# Antibody substitutions at the interface with a YetF C-terminal domain

The target was the YetF C-terminal domain-containing protein of Paenibacillus sp. UNC496MF.

Target sequence: MAVPVIQEGKPIVEILRKLGMSMDDLEKRLRMAGISQMEDIRTGTLETNGELGYELYPRAKPLCMELSAANGND

Starting antibody Fv, with heavy (H:) and light (L:) chains each numbered sequentially: VH: QVQLQESGPGLVKPSETLSLTCTVSGGSLSSYLLSWIRQPPGKGLEWIGYIFYRDYTEYNPSLKSRVTISVDTAKNQFSLNLNSVTAADTAVYYCARSKPRLLGDSDNDDDSDVWGQGTPVTVSS VL: DIVMTQSPLSLPVTPGEPASMSCRSSQSLLSSDGITFLDWYLQKPGQSPQLLIYLASNRDSGVSDRFSGSGSGTNFTLKISRVEAEDVGVYYCMQSLQTPYTFGPGTKVDIK

This is the structural model for those sequences.
């Protein structure tokens, strides 16, 4: 069950309190997911295994991902 | 202008399921807490629960075993099901839409709660 | 659960005079980012509740500046600087710091 933790690039206060999650904990999970700036995340969810699911704003998608989608694999 | 309207039967028999629908016009459901609140006759307000972001739900522990809140994005509606009702469930039922508090937002949260008109429900044989 | 209490439960008022009412929570409503999760609602006769004050002291859009909220921690006050006839109804405080969200029992404001 995914728990929403980030919306509009910001943490959801009630959810952080319910999970007992600090900003340090959340930032660590962002780093493990390869996300450098929280503000790039439109919506972020936390799976029961601790992995961060996320949807990025279009401007934040990696260039290589967009090239792969448009031109196929190199 | 966002408007919310509750609909559903006003009379429900004991042991049956109360089903209500809230229709949202002039606004979206996404990114909002979609809540149900009730008020027994002559009494105060009791929060039932909310649904947020697809299927994340929080319910009042006093009702959790009997309540389900769900969303129908195609109809811009959200719904309440309350199982196994008794006379204690007689109340006016309200739906509401509000925004969750985000960390680091300024203290000028300009989103208003929007409440429906309320729909009376009587549980009676 | 956070228990909310209000006093007085009944508040008779005279138009043109000030009015004041209190709300208390069983634990602090202050979050780590300095925000106080206390809202005030007015339920006029025959109507649904409407938000007046959010986050302890901020007036909702369109709410008269006759209304002001104050307080922090566990003690909160709603004031009406000059009561008008349309202010009649039940005033509820509510905490939204944590679920279940809980309301106070209400202060019923009536004209004397």
């Amino acid at each position: 069950m995914a728990v929403p933790v980030i919306q509009e690039g910001k943490p959801i206060v009630e959810i952080l309190r319910k999970l007992g999650m600090s900003m340090d904990d959340l930032e660590k999970r962002l780093r493990m997911a390869g996300i450098s700036q929280m503000e790039d995340i439109r919506t972020g969810t936390l799976e029961t295994n601790g992995e961060l699911g996320y949807e990025l704003y279009p401007r934040a998608k990696p260039l290589c991902m967009e090239l792969s989608a448009a031109n196929g694999n190199d | 202008q966002v408007q919310l309207q509750e609909s559903g039967p006003g009379l429900v028999k004991p042991s049956e399921t109360l089903s209500l629908t809230c229709t949202v016009s002039g606004g979206s459901l996404s990114s909002y807490l979609l809540s149900w609140i009730r008020q027994p006759p002559g009494k105060g307000l009791e929060w039932i629960g909310y649904i947020f972001y697809r299927d994340y739900t929080e319910y009042n522990p006093s009702l959790k075993s009997r309540v389900t809140i769900s969303v129908d994005t195609a109809k811009n509606q959200f719904s309440l099901n309350l199982n196994s009702v008794t006379a204690a469930d007689t109340a006016v039922y309200y739906c509401a839409r509000s925004k969750p508090r985000l960390l680091g937002d300024s203290d000028n949260d300009d989103d208003s709660d929007v409440w429906g008109q309320g729909t009376p429900v009587t549980v009676s044989s | 659960d956070i228990v909310m209490t209000q006093s007085p439960l009944s508040l008779p008022v005279t138009p043109g005079e000030p009015a004041s009412m209190s709300c208390r929570s069983s634990q602090s409503l202050l979050s780590s980012d300095g925000i106080t999760f206390l809202d005030w609602y007015l339920q006029k006769p025959g109507q649904s509740p409407q938000l007046l004050i959010y986050l302890a002291s901020n007036r909702d859009s369109g709410v008269s500046d006759r209304f002001s909220g104050s307080g922090s921690g566990t003690n909160f006050t709603l004031k009406i600087s000059r009561v008008e006839a349309e202010d009649v109804g039940v005033y509820y405080c509510m905490q939204s710091l944590q679920t279940p969200y809980t309301f106070g029992p209400g202060t019923k404001v009536d004209i004397k």

All structures were modelled, and every verdict on binding is a prediction drawn from a computed interface score, not a measurement.

## The heavy-chain loops and the light-chain edge

The mutant H:S31F + H:Y53Q + H:P100L + H:R101I was predicted to bind far worse than the starting design. Originally, H:Tyr53 lay against target Pro4, Thr43 and Thr45, H:Arg101 formed a main-chain hydrogen bond with target Val13, and H:Ser31 and H:Pro100 grazed target Gln7. The mutant could not be placed reliably, so the loss could not be traced to any one contact.

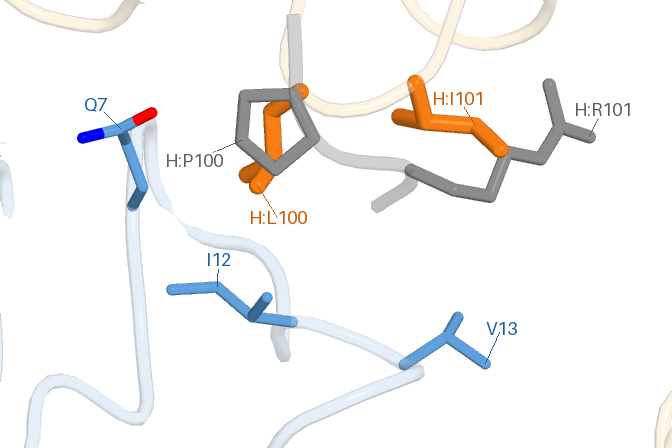
H:P100L and H:R101I overlaid on the earlier pose near target Gln7, Ile12 and Val13, with old side chains gray, new ones orange and target residues blue. Dashes in these pictures mark polar contacts in a single prediction; some don't hold up in repeat predictions, and the text doesn't count them.

H:Y50R + H:Y56F also gave a large predicted loss. In CDR-H2, H:Tyr50 had packed against and hydrogen-bonded to target Glu14, which arginine hardly reached despite its complementary charge. L:Tyr101 lost its hold on the same glutamate, although H:Arg101 gained contact there. Since H:Phe56 still covered target Val3 and Ile15, disruption around Glu14 seemed the likelier cause.

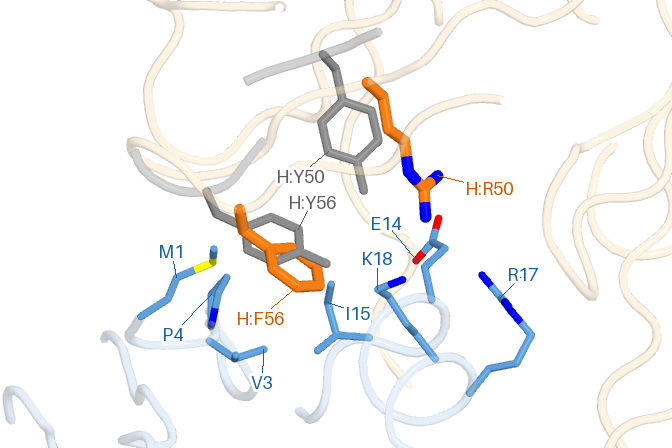
H:Y56F and H:Y50R with target Val3, Pro4, Glu14, Ile15 and Lys18.

H:F52M + L:L97D was superior to the starting design by the score and was carried forward. In CDR-L3, leucine had merely rested against target Arg17, whereas L:Asp97 added a salt bridge and a backbone hydrogen bond. H:Met52 kept the phenylalanine's contact with target Pro4 but gave up Gln7 and Ile12, while H:Ser31 and H:Tyr53 gained hydrogen bonds to Gln7. Pairing an acid with the arginine plausibly helped, though neither substitution was tried alone.

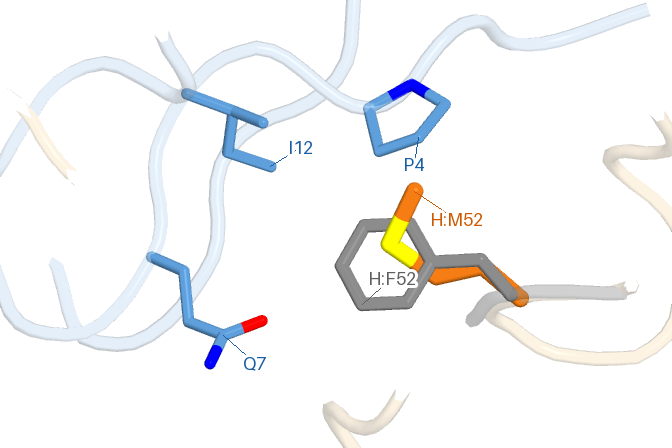
H:F52M with target Pro4, Gln7 and Ile12.

## Around target Gln7 and the CDR-H3 contacts

Against this new best design, H:S31L + H:D105S was predicted to be deleterious. In CDR-H1, leucine preserved the serine's packing and backbone hydrogen bond with target Gln7. In CDR-H3, however, serine could not maintain the salt bridge from H:Asp105 to target Lys10. That ion pair may have been worth more than relief from the like charge of nearby target Glu8.

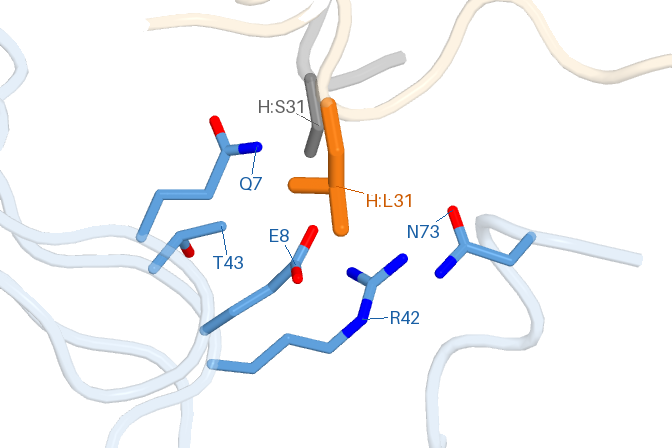
H:S31L with target Gln7, Glu8, Arg42 and Thr43.

H:S31G + L:Y101P was far inferior by the score and yielded no dependable pose. It removed both the serine side chain beside target Gln7 and the CDR-L3 tyrosine that hydrogen-bonded to target Glu14. Glycine loosens a backbone and proline constrains it, so altered loop shapes may also have contributed.

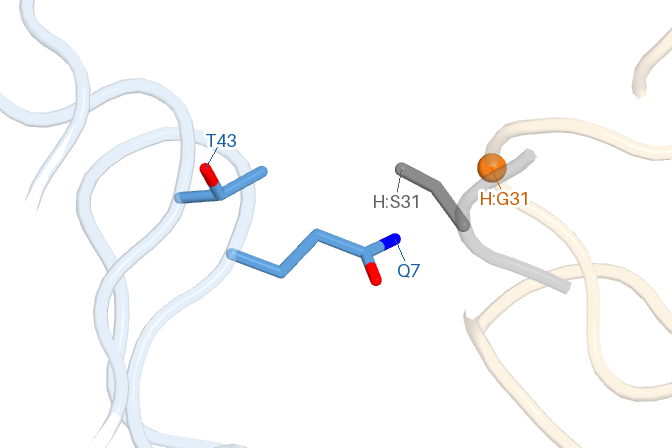
H:S31G overlaid on the earlier pose beside target Gln7 and Thr43.

For H:S31T + H:Y56H + H:K99H + H:R101K, predicted binding was again much worse than for the best design so far. Histidine is smaller and more polar than the H:Tyr56 that covered target Val3, Pro4 and Ile15. Being mostly neutral, it would also be a poor replacement for H:Lys99 in the salt bridge to target Glu8. Without a credible modelled complex, these explanations remained conjecture.

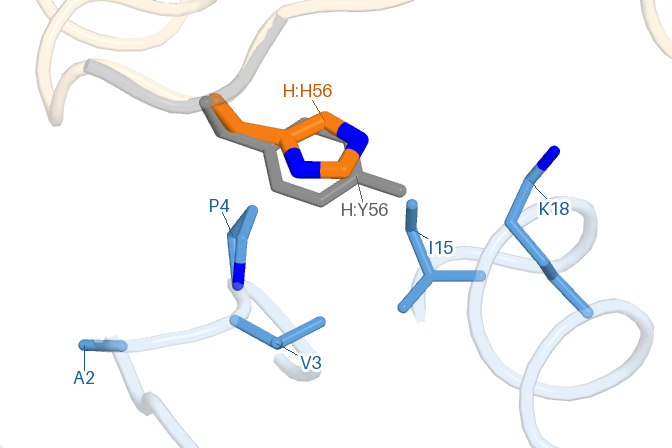
H:Y56H overlaid on the earlier pose near target Val3, Pro4, Ile15 and Lys18.

The combination H:Y50M + H:K99R + H:L103E + L:D97T was predicted to be strongly harmful. The pose shifted, and although H:Arg99 retained the salt bridge to target Glu8, H:Met50 lost Glu14 and L:Thr97 kept only packing against Arg17. H:Glu103 preserved the main-chain bond to target Pro11 but lost the leucine's contacts with Val13 and Met23, a nonpolar surface presumably ill-suited to a carboxylate.

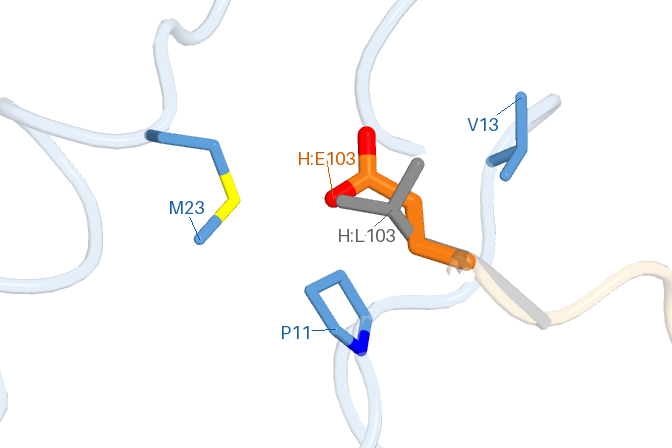
H:L103E with target Pro11, Val13 and Met23.

A large predicted loss also followed H:S31G + H:Y53P + H:R101Y + H:L103I. Proline removed the H:Tyr53 hydrogen bond to target Gln7, and isoleucine moved the side-chain branch nearer the backbone where H:Leu103 bonded to target Pro11. Either loop might have been distorted, but no trustworthy pose was available to separate the four effects.

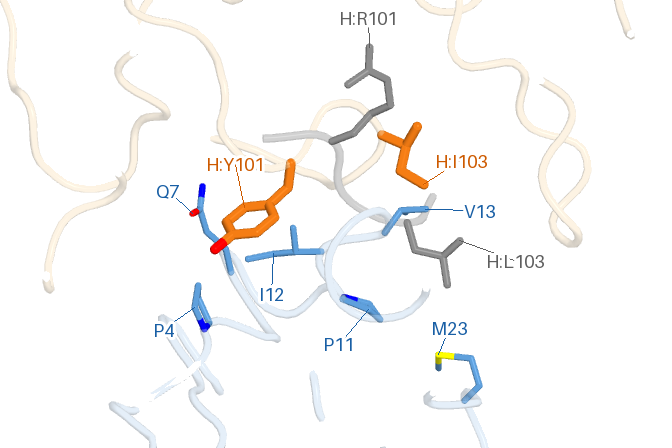
H:R101Y and H:L103I overlaid on the earlier pose near target Pro11, Ile12, Val13 and Met23.

## The aromatic positions of CDR-H2 and CDR-L1

H:M52F + L:S31N + L:F37L + L:T99I was predicted to bind much worse than the best design so far. The antibody adopted a different pose, in which the restored H:Phe52 met target Val13 and Met23 instead of Pro4. L:Leu37 lay against target Arg17, having left the Val13 covered by phenylalanine, while L:Asn31 and L:Ile99 touched Lys18 and Glu14, respectively. These contacts reflected the rearrangement and did not reveal its cause.

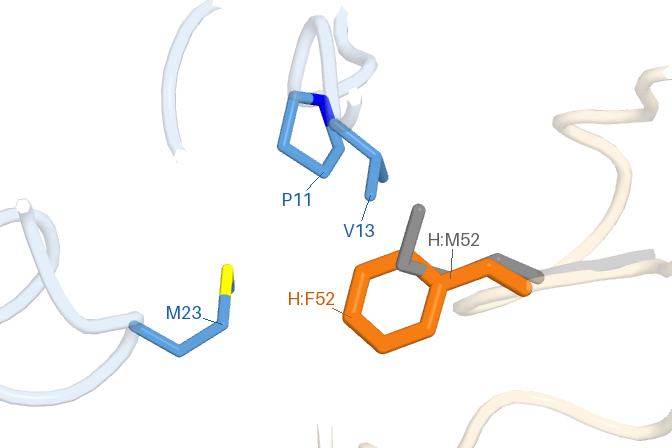
H:M52F with target Pro11, Val13 and Met23, the old binder overlaid on the new pose.

By the score, H:Y53E + H:Y56A + H:P100V + L:F37D was far inferior. In another altered pose, L:Asp37 formed salt bridges with target Arg17 and Lys18, H:Val100 moved to Arg17, and positions H:53 and H:56 left Pro4 for Met23 and Pro11. The new ion pairs apparently could not compensate for the removal of three aromatic side chains from the interface.

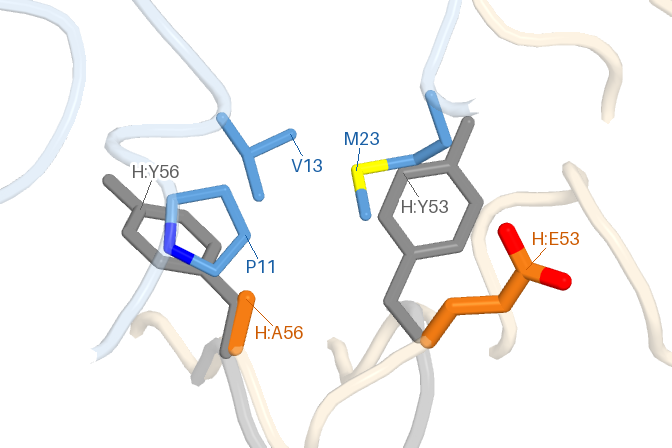
H:Y53E and H:Y56A with target Pro11, Val13 and Met23, the old binder overlaid on the new pose.

H:S31A + H:Y56S + H:D105E + L:D97S was predicted to be highly deleterious, and its placement on the target was unresolved. The two new serines removed the ring over target Val3, Pro4 and Ile15 and the charge facing target Arg17. Those changes looked more damaging chemically than the conservative alanine and glutamate, though none was isolated.

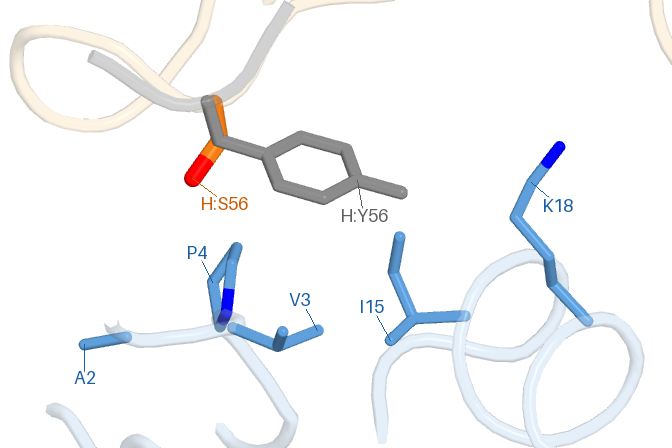
H:Y56S overlaid on the earlier pose near target Val3, Pro4, Ile15 and Lys18.

The pair H:Y50R + L:F37Y produced a large predicted loss. The binding mode changed: H:Arg50 bonded to the backbone of target Arg17 instead of engaging Glu14, and L:Tyr37 lay on Lys18 instead of Val13. For the second time, arginine at H:50 had formed no salt bridge with the glutamate, suggesting that its geometry did not suit the site.

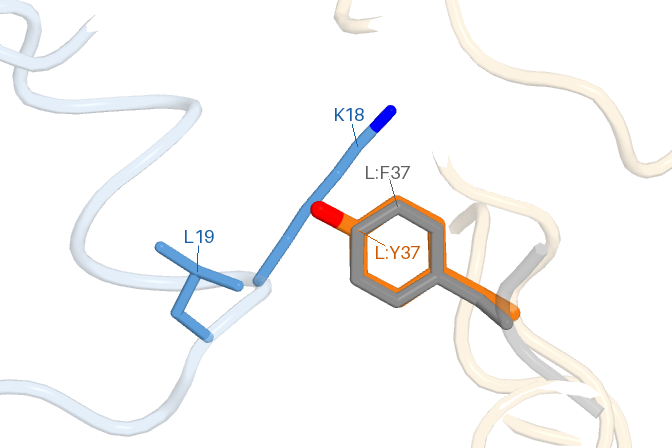
L:F37Y with target Lys18 and Leu19, the old binder overlaid on the new pose.

H:Y53W + H:Y56V was predicted to bind worse, though by a smaller margin. Both positions left target Pro4 as the antibody settled elsewhere. H:Trp53 spread over target Lys10, Pro11, Met23, Met38 and Glu39 and hydrogen-bonded to Glu27, while H:Val56 met Lys10, Pro11 and Val13. Extensive contact by one large residue thus did not ensure a better predicted interface.

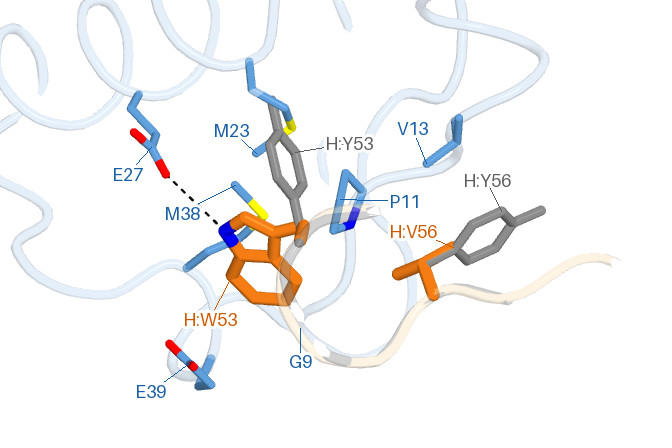
H:Y53W and H:Y56V with target Pro11, Val13, Met23, Glu27, Met38 and Glu39, the old binder overlaid on the new pose.

## Around target Glu14 and Arg17

H:L33F + H:Y53A + H:R54N + H:R101Y gave a predicted gain and became the best design so far. Two previously unengaged positions reached the target: H:Phe33 packed against Glu14, and H:Asn54 hydrogen-bonded to the backbone of Ala2. H:Tyr101 kept the main-chain bond to target Val13 and added a backbone bond to Glu14. In CDR-L1, L:Ser31 gained a hydrogen bond and L:Asp33 a salt bridge to target Arg17.

These additions apparently outweighed the loss of the H:Tyr53 contacts and of those between H:Tyr50 and target Glu14, so neither set was indispensable. H:R101Y had also appeared in a much poorer mutant, and credit belonged only to the combination.

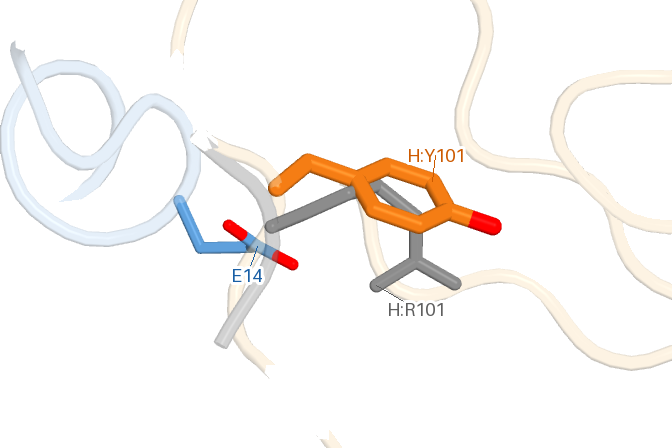
H:R101Y with target Glu14.

Relative to that design, H:Y101N + H:L102R + H:L103F + L:D33E was predicted to bind far worse. H:Leu102 had nestled among target Gln7, Glu8, Lys10 and Ile12, but arginine found no stable partner. In a different pose, H:Asn101 and H:Phe103 lost the main-chain bonds to target Val13 and Pro11 and moved to Arg17, while L:Glu33 exchanged the salt bridge for contact with Leu19. Replacing three consecutive residues probably disrupted the fit of CDR-H3.

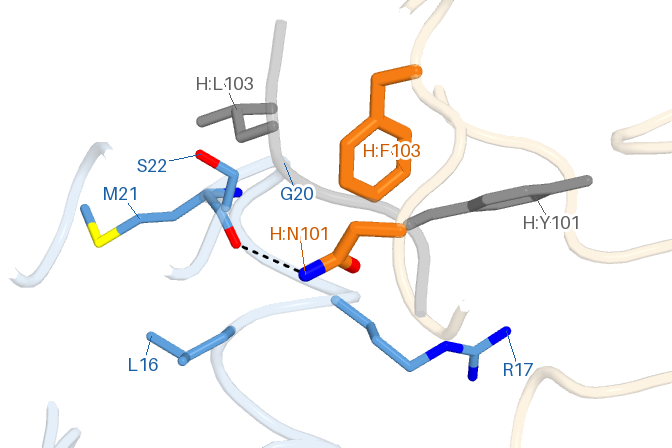
H:L103F and H:Y101N with target Arg17, Gly20 and Met21, the old binder overlaid on the new pose.

## What the predictions favored

The best design overall carried H:L33F + H:F52M + H:Y53A + H:R54N + H:R101Y + L:L97D. It was predicted to bind better than the starting design, and its interface was modelled with moderate confidence.

Final sequences: VH: QVQLQESGPGLVKPSETLSLTCTVSGGSLSSYFLSWIRQPPGKGLEWIGYIMANDYTEYNPSLKSRVTISVDTAKNQFSLNLNSVTAADTAVYYCARSKPYLLGDSDNDDDSDVWGQGTPVTVSS VL: DIVMTQSPLSLPVTPGEPASMSCRSSQSLLSSDGITFLDWYLQKPGQSPQLLIYLASNRDSGVSDRFSGSGSGTNFTLKISRVEAEDVGVYYCMQSDQTPYTFGPGTKVDIK

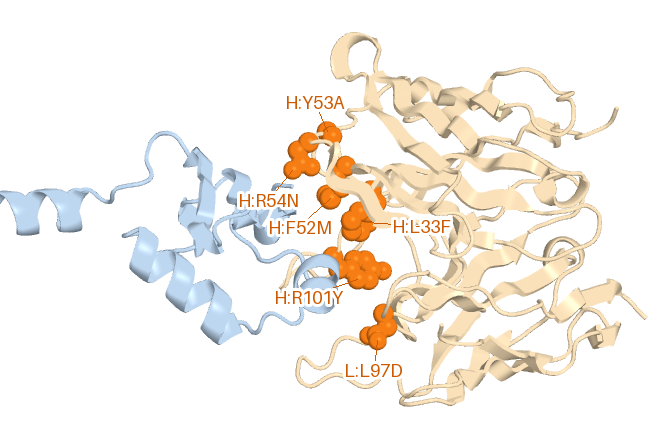
The final complex, with the target pale blue, the antibody pale orange and side chains differing from the start as orange spheres.

The predictions favored a CDR-H3 that bonded through its main chain to target Pro11 and Val13, with leucines at H:102 and H:103 covering Ile12, Val13 and Met23. Aromatic side chains flanked it: H:Tyr56 over target Val3, Pro4 and Ile15, H:Phe33 against Glu14, and L:Phe37 against Val13, Glu14 and Arg17. Small polar residues, H:Ser31 and H:Asn54, bonded to target Gln7 and Ala2.

Complementary charges completed the interface. L:Asp33 and L:Asp97 converged on target Arg17, whose contacts grew in both improved mutants, while H:Glu58 paired with Lys18, H:Asp105 with Lys10, and H:Lys99 with Glu8.

Because substitutions were always combined, the cautions are inferences. The predictions weighed against replacing H:Tyr56, L:Phe37 or the CDR-H3 leucines, especially with small or charged residues. They also disfavored arginine at H:50, glycine or proline in the contacting loops, and removal of the acids facing target Arg17 and Lys10.